Editing a nanobody against a Rhizoctonia solani protein

The target is the Inhibitor I9 domain-containing protein of Rhizoctonia solani: MARPPQATPTNLAAFIPCLSGTGIPNSYLVKLKASANLDQHLVSVQAQYHNDSPPFVLQYKFNPDLINGYSASMGQSVLKRLQKRSDVEAIYQTCK

The starting nanobody, numbered sequentially rather than by an antibody scheme: EVQLVESGGGLVQAGGSLRLSCVASGITDGLLFMAWYRQPPGNERDWVATIDVSGTKYADSVKGRFTVSRDNAKNTLYLQMNSLEPEDTATYYCWDLLRFIWGQGTLVTVSS

Structure prediction before any mutation:
């Protein structure tokens, strides 16, 4: 191919690092878009990324009223793939 | 060490207003993802409001009466409470979702 295919617009969720204090390595809060189904997202992500190193591991599932999202540990490869999912709005690094 | 300290609670007549503050000490990066909770006497903590980088969200019971705001230069989260009702009587807590820490709470008592 002379140039990469022009894919449909992909989501690139914002990544917000821990700016002061100490960021916890491989620990993130993932916020989904309001229209996303948290349970379906988690089933998909856990199935898809269970063999990565470091693996995706759910740490805390928030009440949807508070936030449509969760905290989890994961490696950089999984983080980059989550940022591109259409159902992810933003990812925050968690802090000490 | 990072700490959250709530203040501004007190006794107020029904229909009145209070503004609560939650000051974060030991950080300089602002309050990116915060929530207010309240615990009525003898009950569980209830969610009140959330603020993140994109906006705010409120429990139905406080919508239109309470407003969350923040001043990141002062590392302070605010809860403006208007048209207070006796059912708003509770200890109010702020919660930093990224650090997973709670404040000590500030008591609000609304008398009829």
């Amino acid at each position: 191919m002379a140039r990469p295919p022009q894919a449909t617009p992909t989501n690139l969720a914002a990544f917000i690092p821990c700016l002061s204090g100490t960021g916890i390595p491989n620990s993130y809060l993932v916020k989904l878009k309001a229209s996303a189904n948290l349970d379906q997202h988690l089933v998909s992500v856990q199935a898809q990324y269970h063999n990565d190193s470091p693996p995706f591991v759910l740490q805390y599932k928030f009440n949807p009223d508070l936030i449509n999202g969760y905290s989890a540990s994961m490696g950089q490869s999984v983080l980059k793939r989550l940022q591109k999912r259409s159902d992810v709005e933003a990812i925050y690094q968690t802090c000490k | 060490e990072v700490q959250l300290v709530e203040s501004g609670g007190g006794l107020v007549q029904a229909g009145g207003s209070l503004r609560l503050s939650c000051v974060a000490s030991g950080i300089t990066d602002g309050l990116l993802f915060m929530a207010w909770y309240r615990q009525p006497p003898g009950n569980e903590r209830d969610w009140v409001a959330t603020i993140d980088v994109s906006g705010t969200k409120y429990a139905d019971s406080v919508k239109g009466r309470f407003t969350v705001s923040r001043d990141n230069a002062k590392n302070t989260l605010y809860l403006q409470m208007n048209s207070l009702e006796p059912e708003d009587t509770a200890t109010y807590y702020c919660w930093d979702l990224l650090r997973f820490i709670w404040g000590q709470g500030t008591l609000v008592t609304v008398s009829s």

Every structure here is a prediction, and every binding outcome is computed rather than measured.

What happens when the starting nanobody takes F33->L + S54->L?

Result: The pair is predicted to improve binding, and this candidate becomes the incumbent. In CDR1, L33 keeps phenylalanine's contacts with target L29, I67 and Y92, so this greasy patch seems not to need a ring. In CDR2, L54 trades serine's hydrogen bonds to target K31 and E89 for packing against E89. Neither edit can be credited alone.

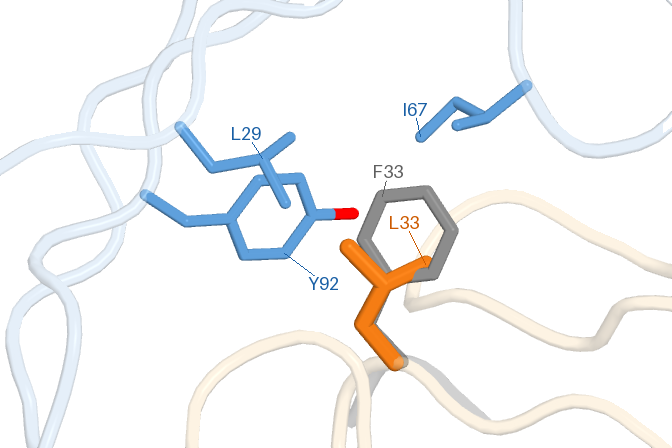
F33->L beside target L29, I67 and Y92, with the old side chain gray, the new one orange and target residues blue. The close-ups each come from a single predicted structure, whose polar contacts are dashed; the text counts only contacts that most of the models share.

How does the incumbent respond to T28->S + L98->W?

Result: The candidate is far less likely to bind, by the model, and has no reliable pose. Binder T28 in CDR1 only grazed target S20, whereas L98 in CDR3 rested against target L29 and Y92 and made a backbone hydrogen bond with C95. Tryptophan may be too bulky there, though the edits are not separated.

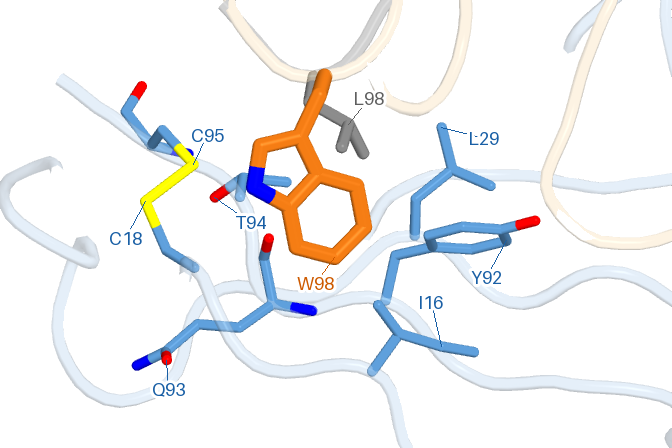
L98->W laid onto the earlier design's pose, near target L29, Y92 and C95.

What about K57->Q + L98->V?

Result: Together they are predicted to weaken binding greatly, leaving the pose uncertain. K57 in CDR2 lay against target D65 and hydrogen-bonded to the backbone of P64 and D65. Glutamine removes a positive charge beside that acid, while the shorter valine may not reach target L29 and Y92. Either could be responsible.

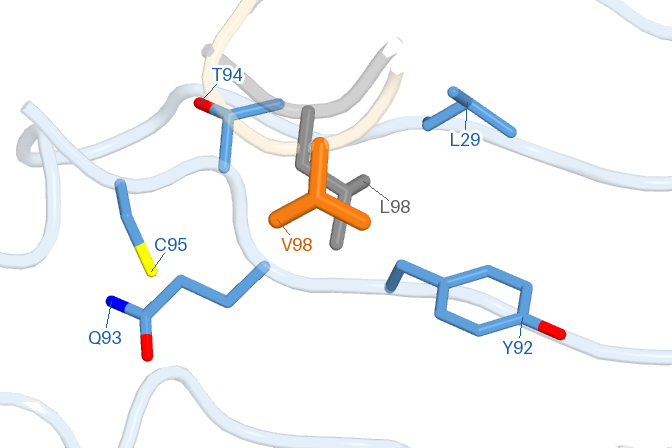
L98->V near target L29, Y92 and C95.

What follows from W95->D + F100->I in CDR3?

Result: The model expects severely impaired binding and cannot place the nanobody with confidence. Binder W95 covered target F62 and L66, and binder F100 met target Y60 and F62. Both rings disappear at once, and a charged aspartate is probably a poor neighbor for this hydrophobic surface.

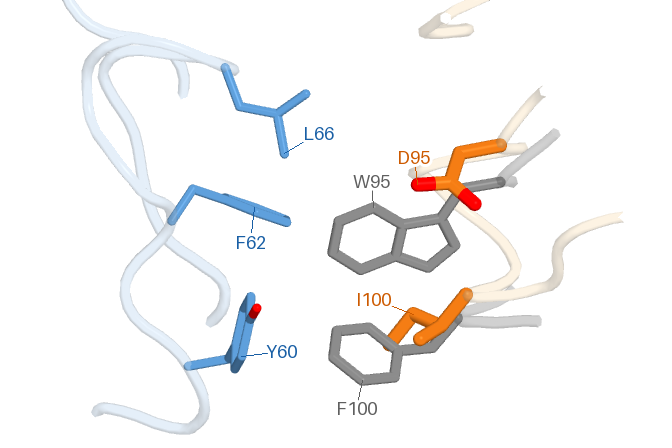
W95->D + F100->I beside target Y60, F62 and L66.

What does R99->N do in the same loop?

Result: This single edit is predicted to diminish binding sharply. Arginine lay along target C95 and K96, but asparagine only brushes C95. The backbone hydrogen bond between binder L98 and target C95 also goes, as does binder D29's packing against target S20. Arginine's long side chain may help hold CDR3 against the end of the target chain.

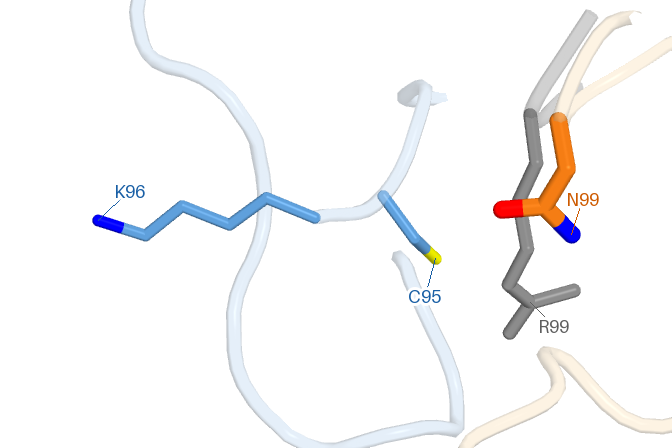
R99->N beside target C95 and K96.

How does T28->I + L33->Q fare in CDR1?

Result: By the model, this candidate is much less likely to bind, and no dependable pose emerges. Binder T28 had little contact to lose, while L33 sat against target L29, I67 and Y92. A polar amide on that hydrophobic patch is the more plausible cause, although this pair alone cannot show it.

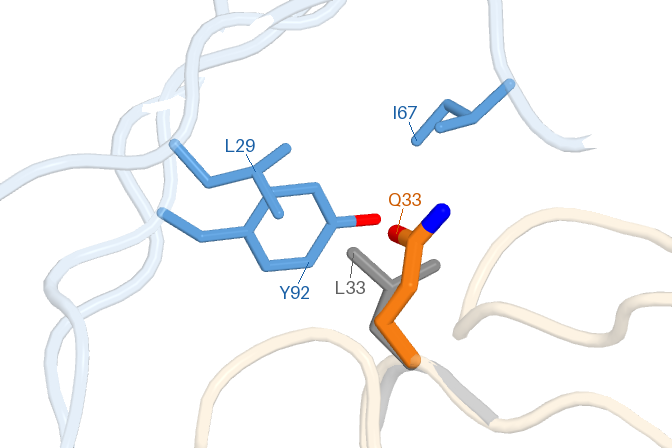
L33->Q laid onto the earlier design's pose, near target L29, I67 and Y92.

What happens with F100->I by itself?

Result: It is predicted to impair binding heavily. Phenylalanine touched target Y60 and F62, but isoleucine holds no consistent contact, and binder W95 and L97 both lose F62. Being hydrophobic is apparently not enough here; a broad, flat side chain may be needed. This edit could explain the earlier W95->D + F100->I outcome, so the aspartate's own effect remains unknown.

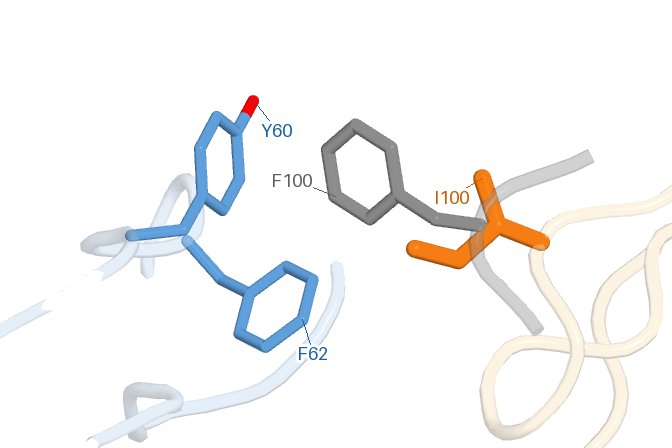
F100->I beside target Y60 and F62.

And T28->I by itself?

Result: The edit is predicted to boost binding, and it joins the incumbent. Isoleucine skims target S20 just as threonine did, so the contacts do not explain the gain. The outcome does point to L33->Q as the harmful member of the earlier pair.

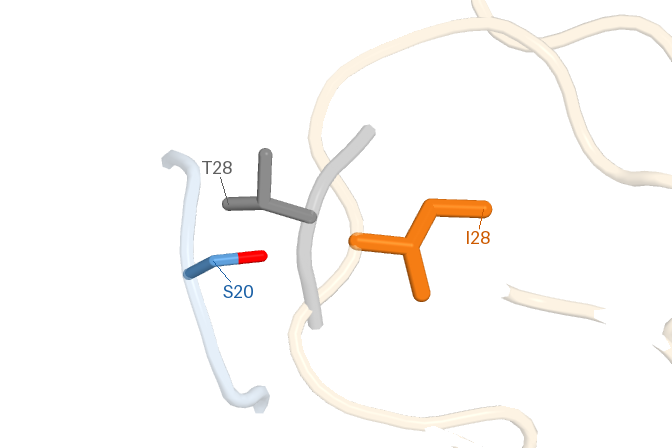
T28->I near target S20.

Where does L54->F + L98->P lead?

Result: The candidate is less likely to bind, by the model. Binder F54 adds target A90 to its contact with E89, and binder I28 settles against target S20. P98 keeps target Y92 and the backbone bond to C95 but loses L29, while binder V53 comes away from target I16 and Y92. Proline may underfill leucine's place, or the new ring may shift CDR2.

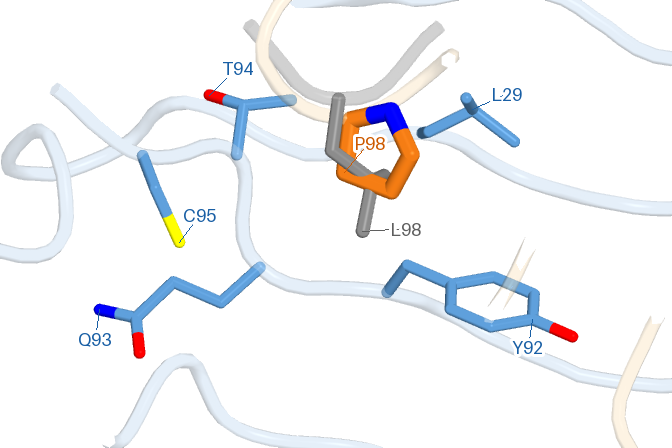
L98->P near target L29, Y92 and C95.

What is the effect of L32->K + F100->W?

Result: The pair is predicted to strengthen binding, and both edits pass into the incumbent. In CDR1, L32 only brushed target I16, P17 and Y92, whereas K32 lies against I16 and hydrogen-bonds to the backbone of P17. Lysine may suit the spot by combining a greasy stem with a polar tip. Binder W100 keeps target Y60 and F62, though binder W95 loses F62 and binder D29 its packing against target S20. Neither edit is isolated.

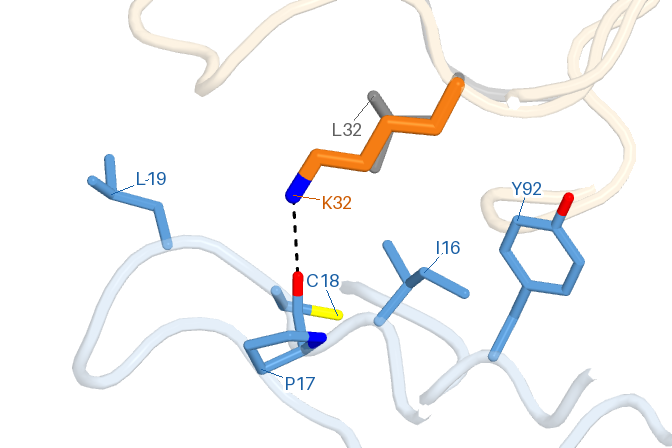
L32->K near target I16, P17 and Y92.

How does V53->F + W100->Y compare?

Result: Weaker binding is predicted. In CDR2, F53 adds target A14 and A90 to valine's contacts with I16 and Y92, but loses the backbone hydrogen bond to Y92. Binder D52 ends up near the like-charged target E89. Meanwhile Y100 keeps no stable contact, and binder L97 loses target F62. Either edit may be to blame, but a ring at position 100 evidently does not guarantee contact.

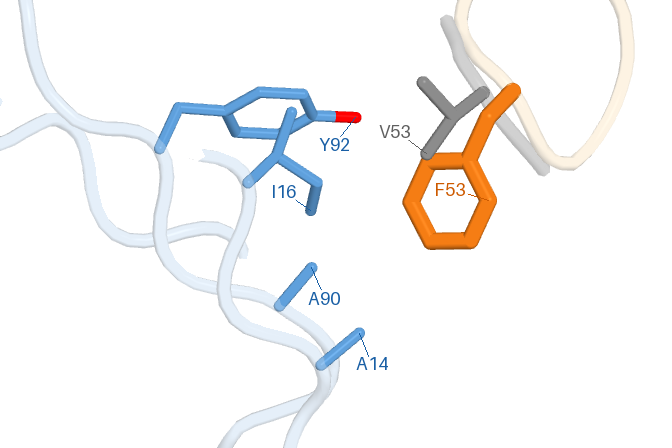
V53->F among target A14, I16, A90 and Y92.

What comes of D52->Y in CDR2?

Result: Tyrosine is predicted to diminish binding. Aspartate formed a salt bridge with target K31; tyrosine instead leans on K31 and I67 and hydrogen-bonds to the backbone of L66. Binder L97 also loses target F62. The added contacts apparently do not make up for the lost charge pair.

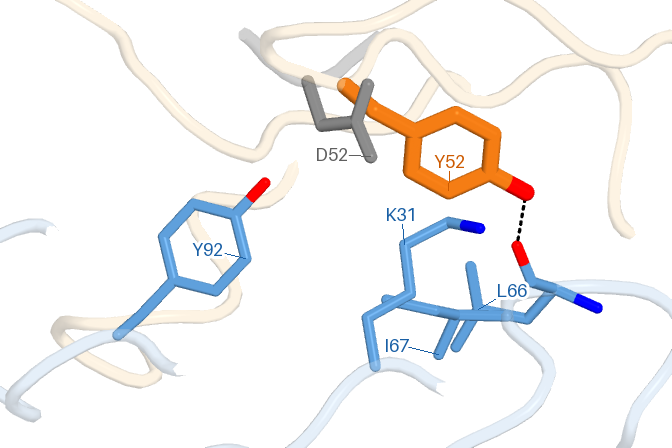
D52->Y near target K31, L66 and I67.

What about T50->Y, also in CDR2?

Result: This candidate is far less likely to bind, by the model. Threonine's hydrogen bond to the backbone of target L66 gives way to packing against L66 and I67. Binder L33 loses target I67, and binder V53 loses target I16 and its backbone bond to Y92. Binder D29 gains a bond to the target L19 backbone and binder W95 regains target F62, yet the large ring seems to push its neighbors out of place.

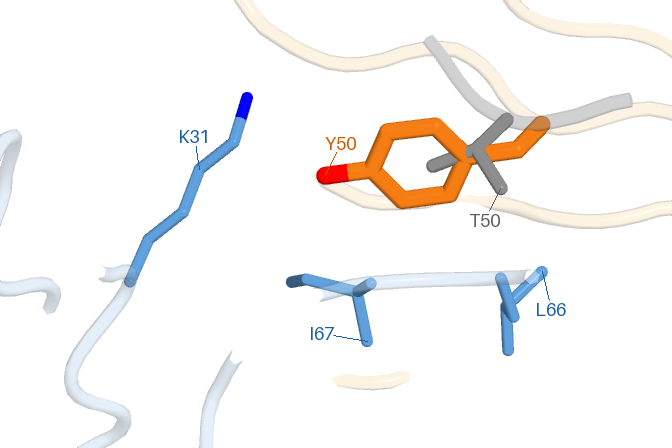
T50->Y near target K31, L66 and I67.

How does the model treat W100->Q?

Result: It predicts impaired binding. Tryptophan rested against target Y60 and F62, while glutamine makes only glancing contact with F62. A flexible polar side chain probably covers these two rings poorly.

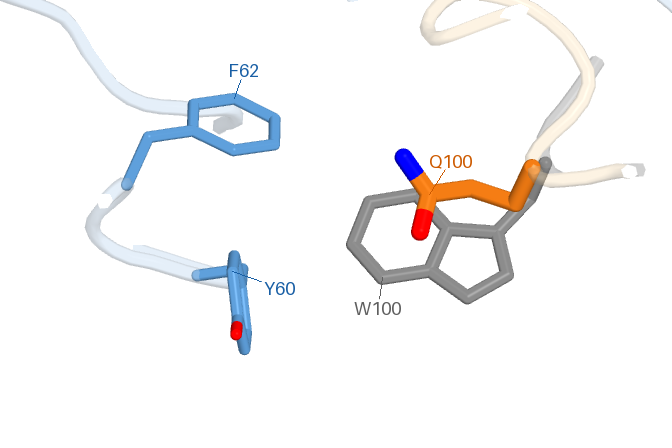
W100->Q beside target Y60 and F62.

What happens with D52->K?

Result: The edit is predicted to weaken binding drastically, and the model finds no convincing pose. The salt bridge partner of target K31 becomes another positive charge, so repulsion is a likely cause. With the milder loss from neutral tyrosine, this suggests that charge matters at position 52.

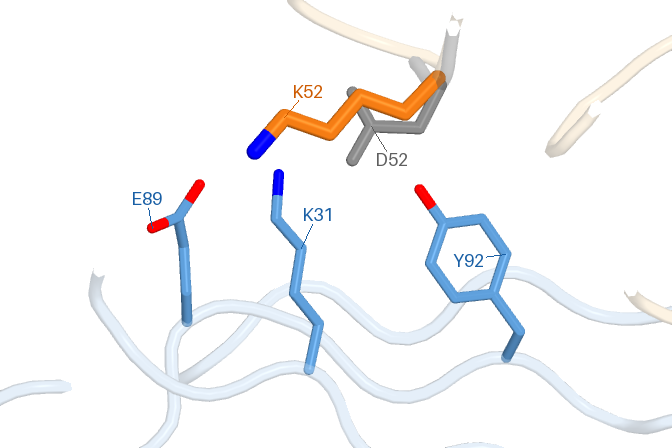
D52->K laid onto the earlier design's pose, near target K31, E89 and Y92.

What does L97->N do in CDR3?

Result: It makes the nanobody much less likely to bind, by the model, with its placement unresolved. Leucine sat against target F62 and L66. Asparagine is similar in size but polar, which suggests that this site needs a hydrophobic side chain.

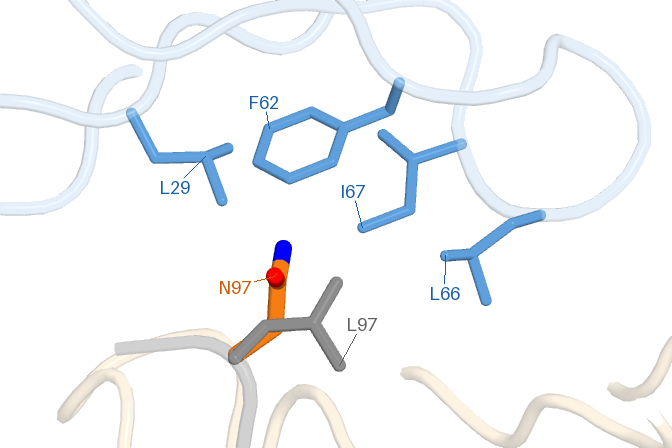
L97->N near target L29, F62, L66 and I67.

How does I27->F fare in CDR1?

Result: Predicted binding is essentially unchanged, and the incumbent stays. Isoleucine grazed target L19 and phenylalanine meets it more fully, but extra contact here seems to count for little.

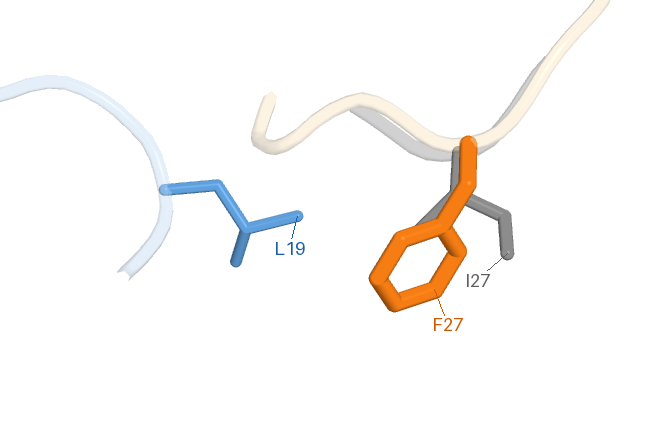
I27->F beside target L19.

The best design carries T28->I + L32->K + F33->L + S54->L + F100->W. It has a confidently modelled interface and is predicted to be far more likely to bind than the starting nanobody.

Its sequence: EVQLVESGGGLVQAGGSLRLSCVASGIIDGLKLMAWYRQPPGNERDWVATIDVLGTKYADSVKGRFTVSRDNAKNTLYLQMNSLEPEDTATYYCWDLLRWIWGQGTLVTVSS

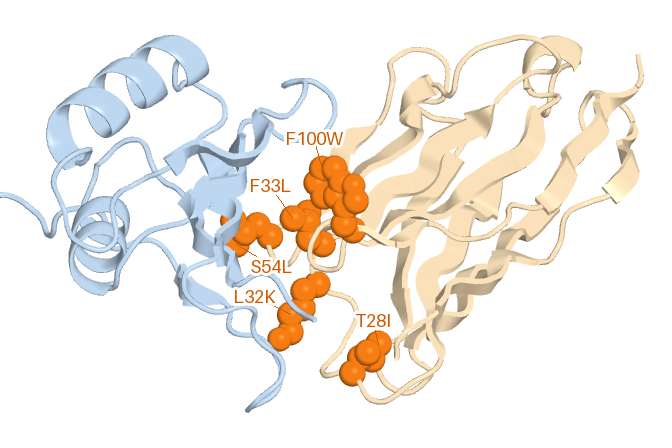
The final complex, with the target pale blue, the binder pale orange and the side chains that differ from the start as orange spheres.

What does this target want from a binder?

The predictions favor hydrophobic cover for two patches. Binder L33 and L98 meet the one around target L29 and Y92. Binder L97 and W100 meet the one formed by target Y60, F62 and L66, supported by Y37, W47 and W95. Leucine suits positions 33, 97 and 98, and tryptophan or phenylalanine suits 100.

Around these patches, the predictions favor an acidic residue at 52 facing target K31, a small hydrogen-bonding one at 50 by the target L66 backbone, and a long arginine at 99 along target C95. Isoleucine is preferred to threonine at 28, for reasons the contacts leave unclear. Binder K32, V53, L54 and K57 also contribute contacts, though their individual worth is untested.

The model disfavors polar amides at 33, 97, 99 and 100, isoleucine at 100, a bulky ring at 50, and above all at 52 a reversal of charge. Larger side chains that add contacts are not expected to help when they cost an existing hydrogen bond or salt bridge.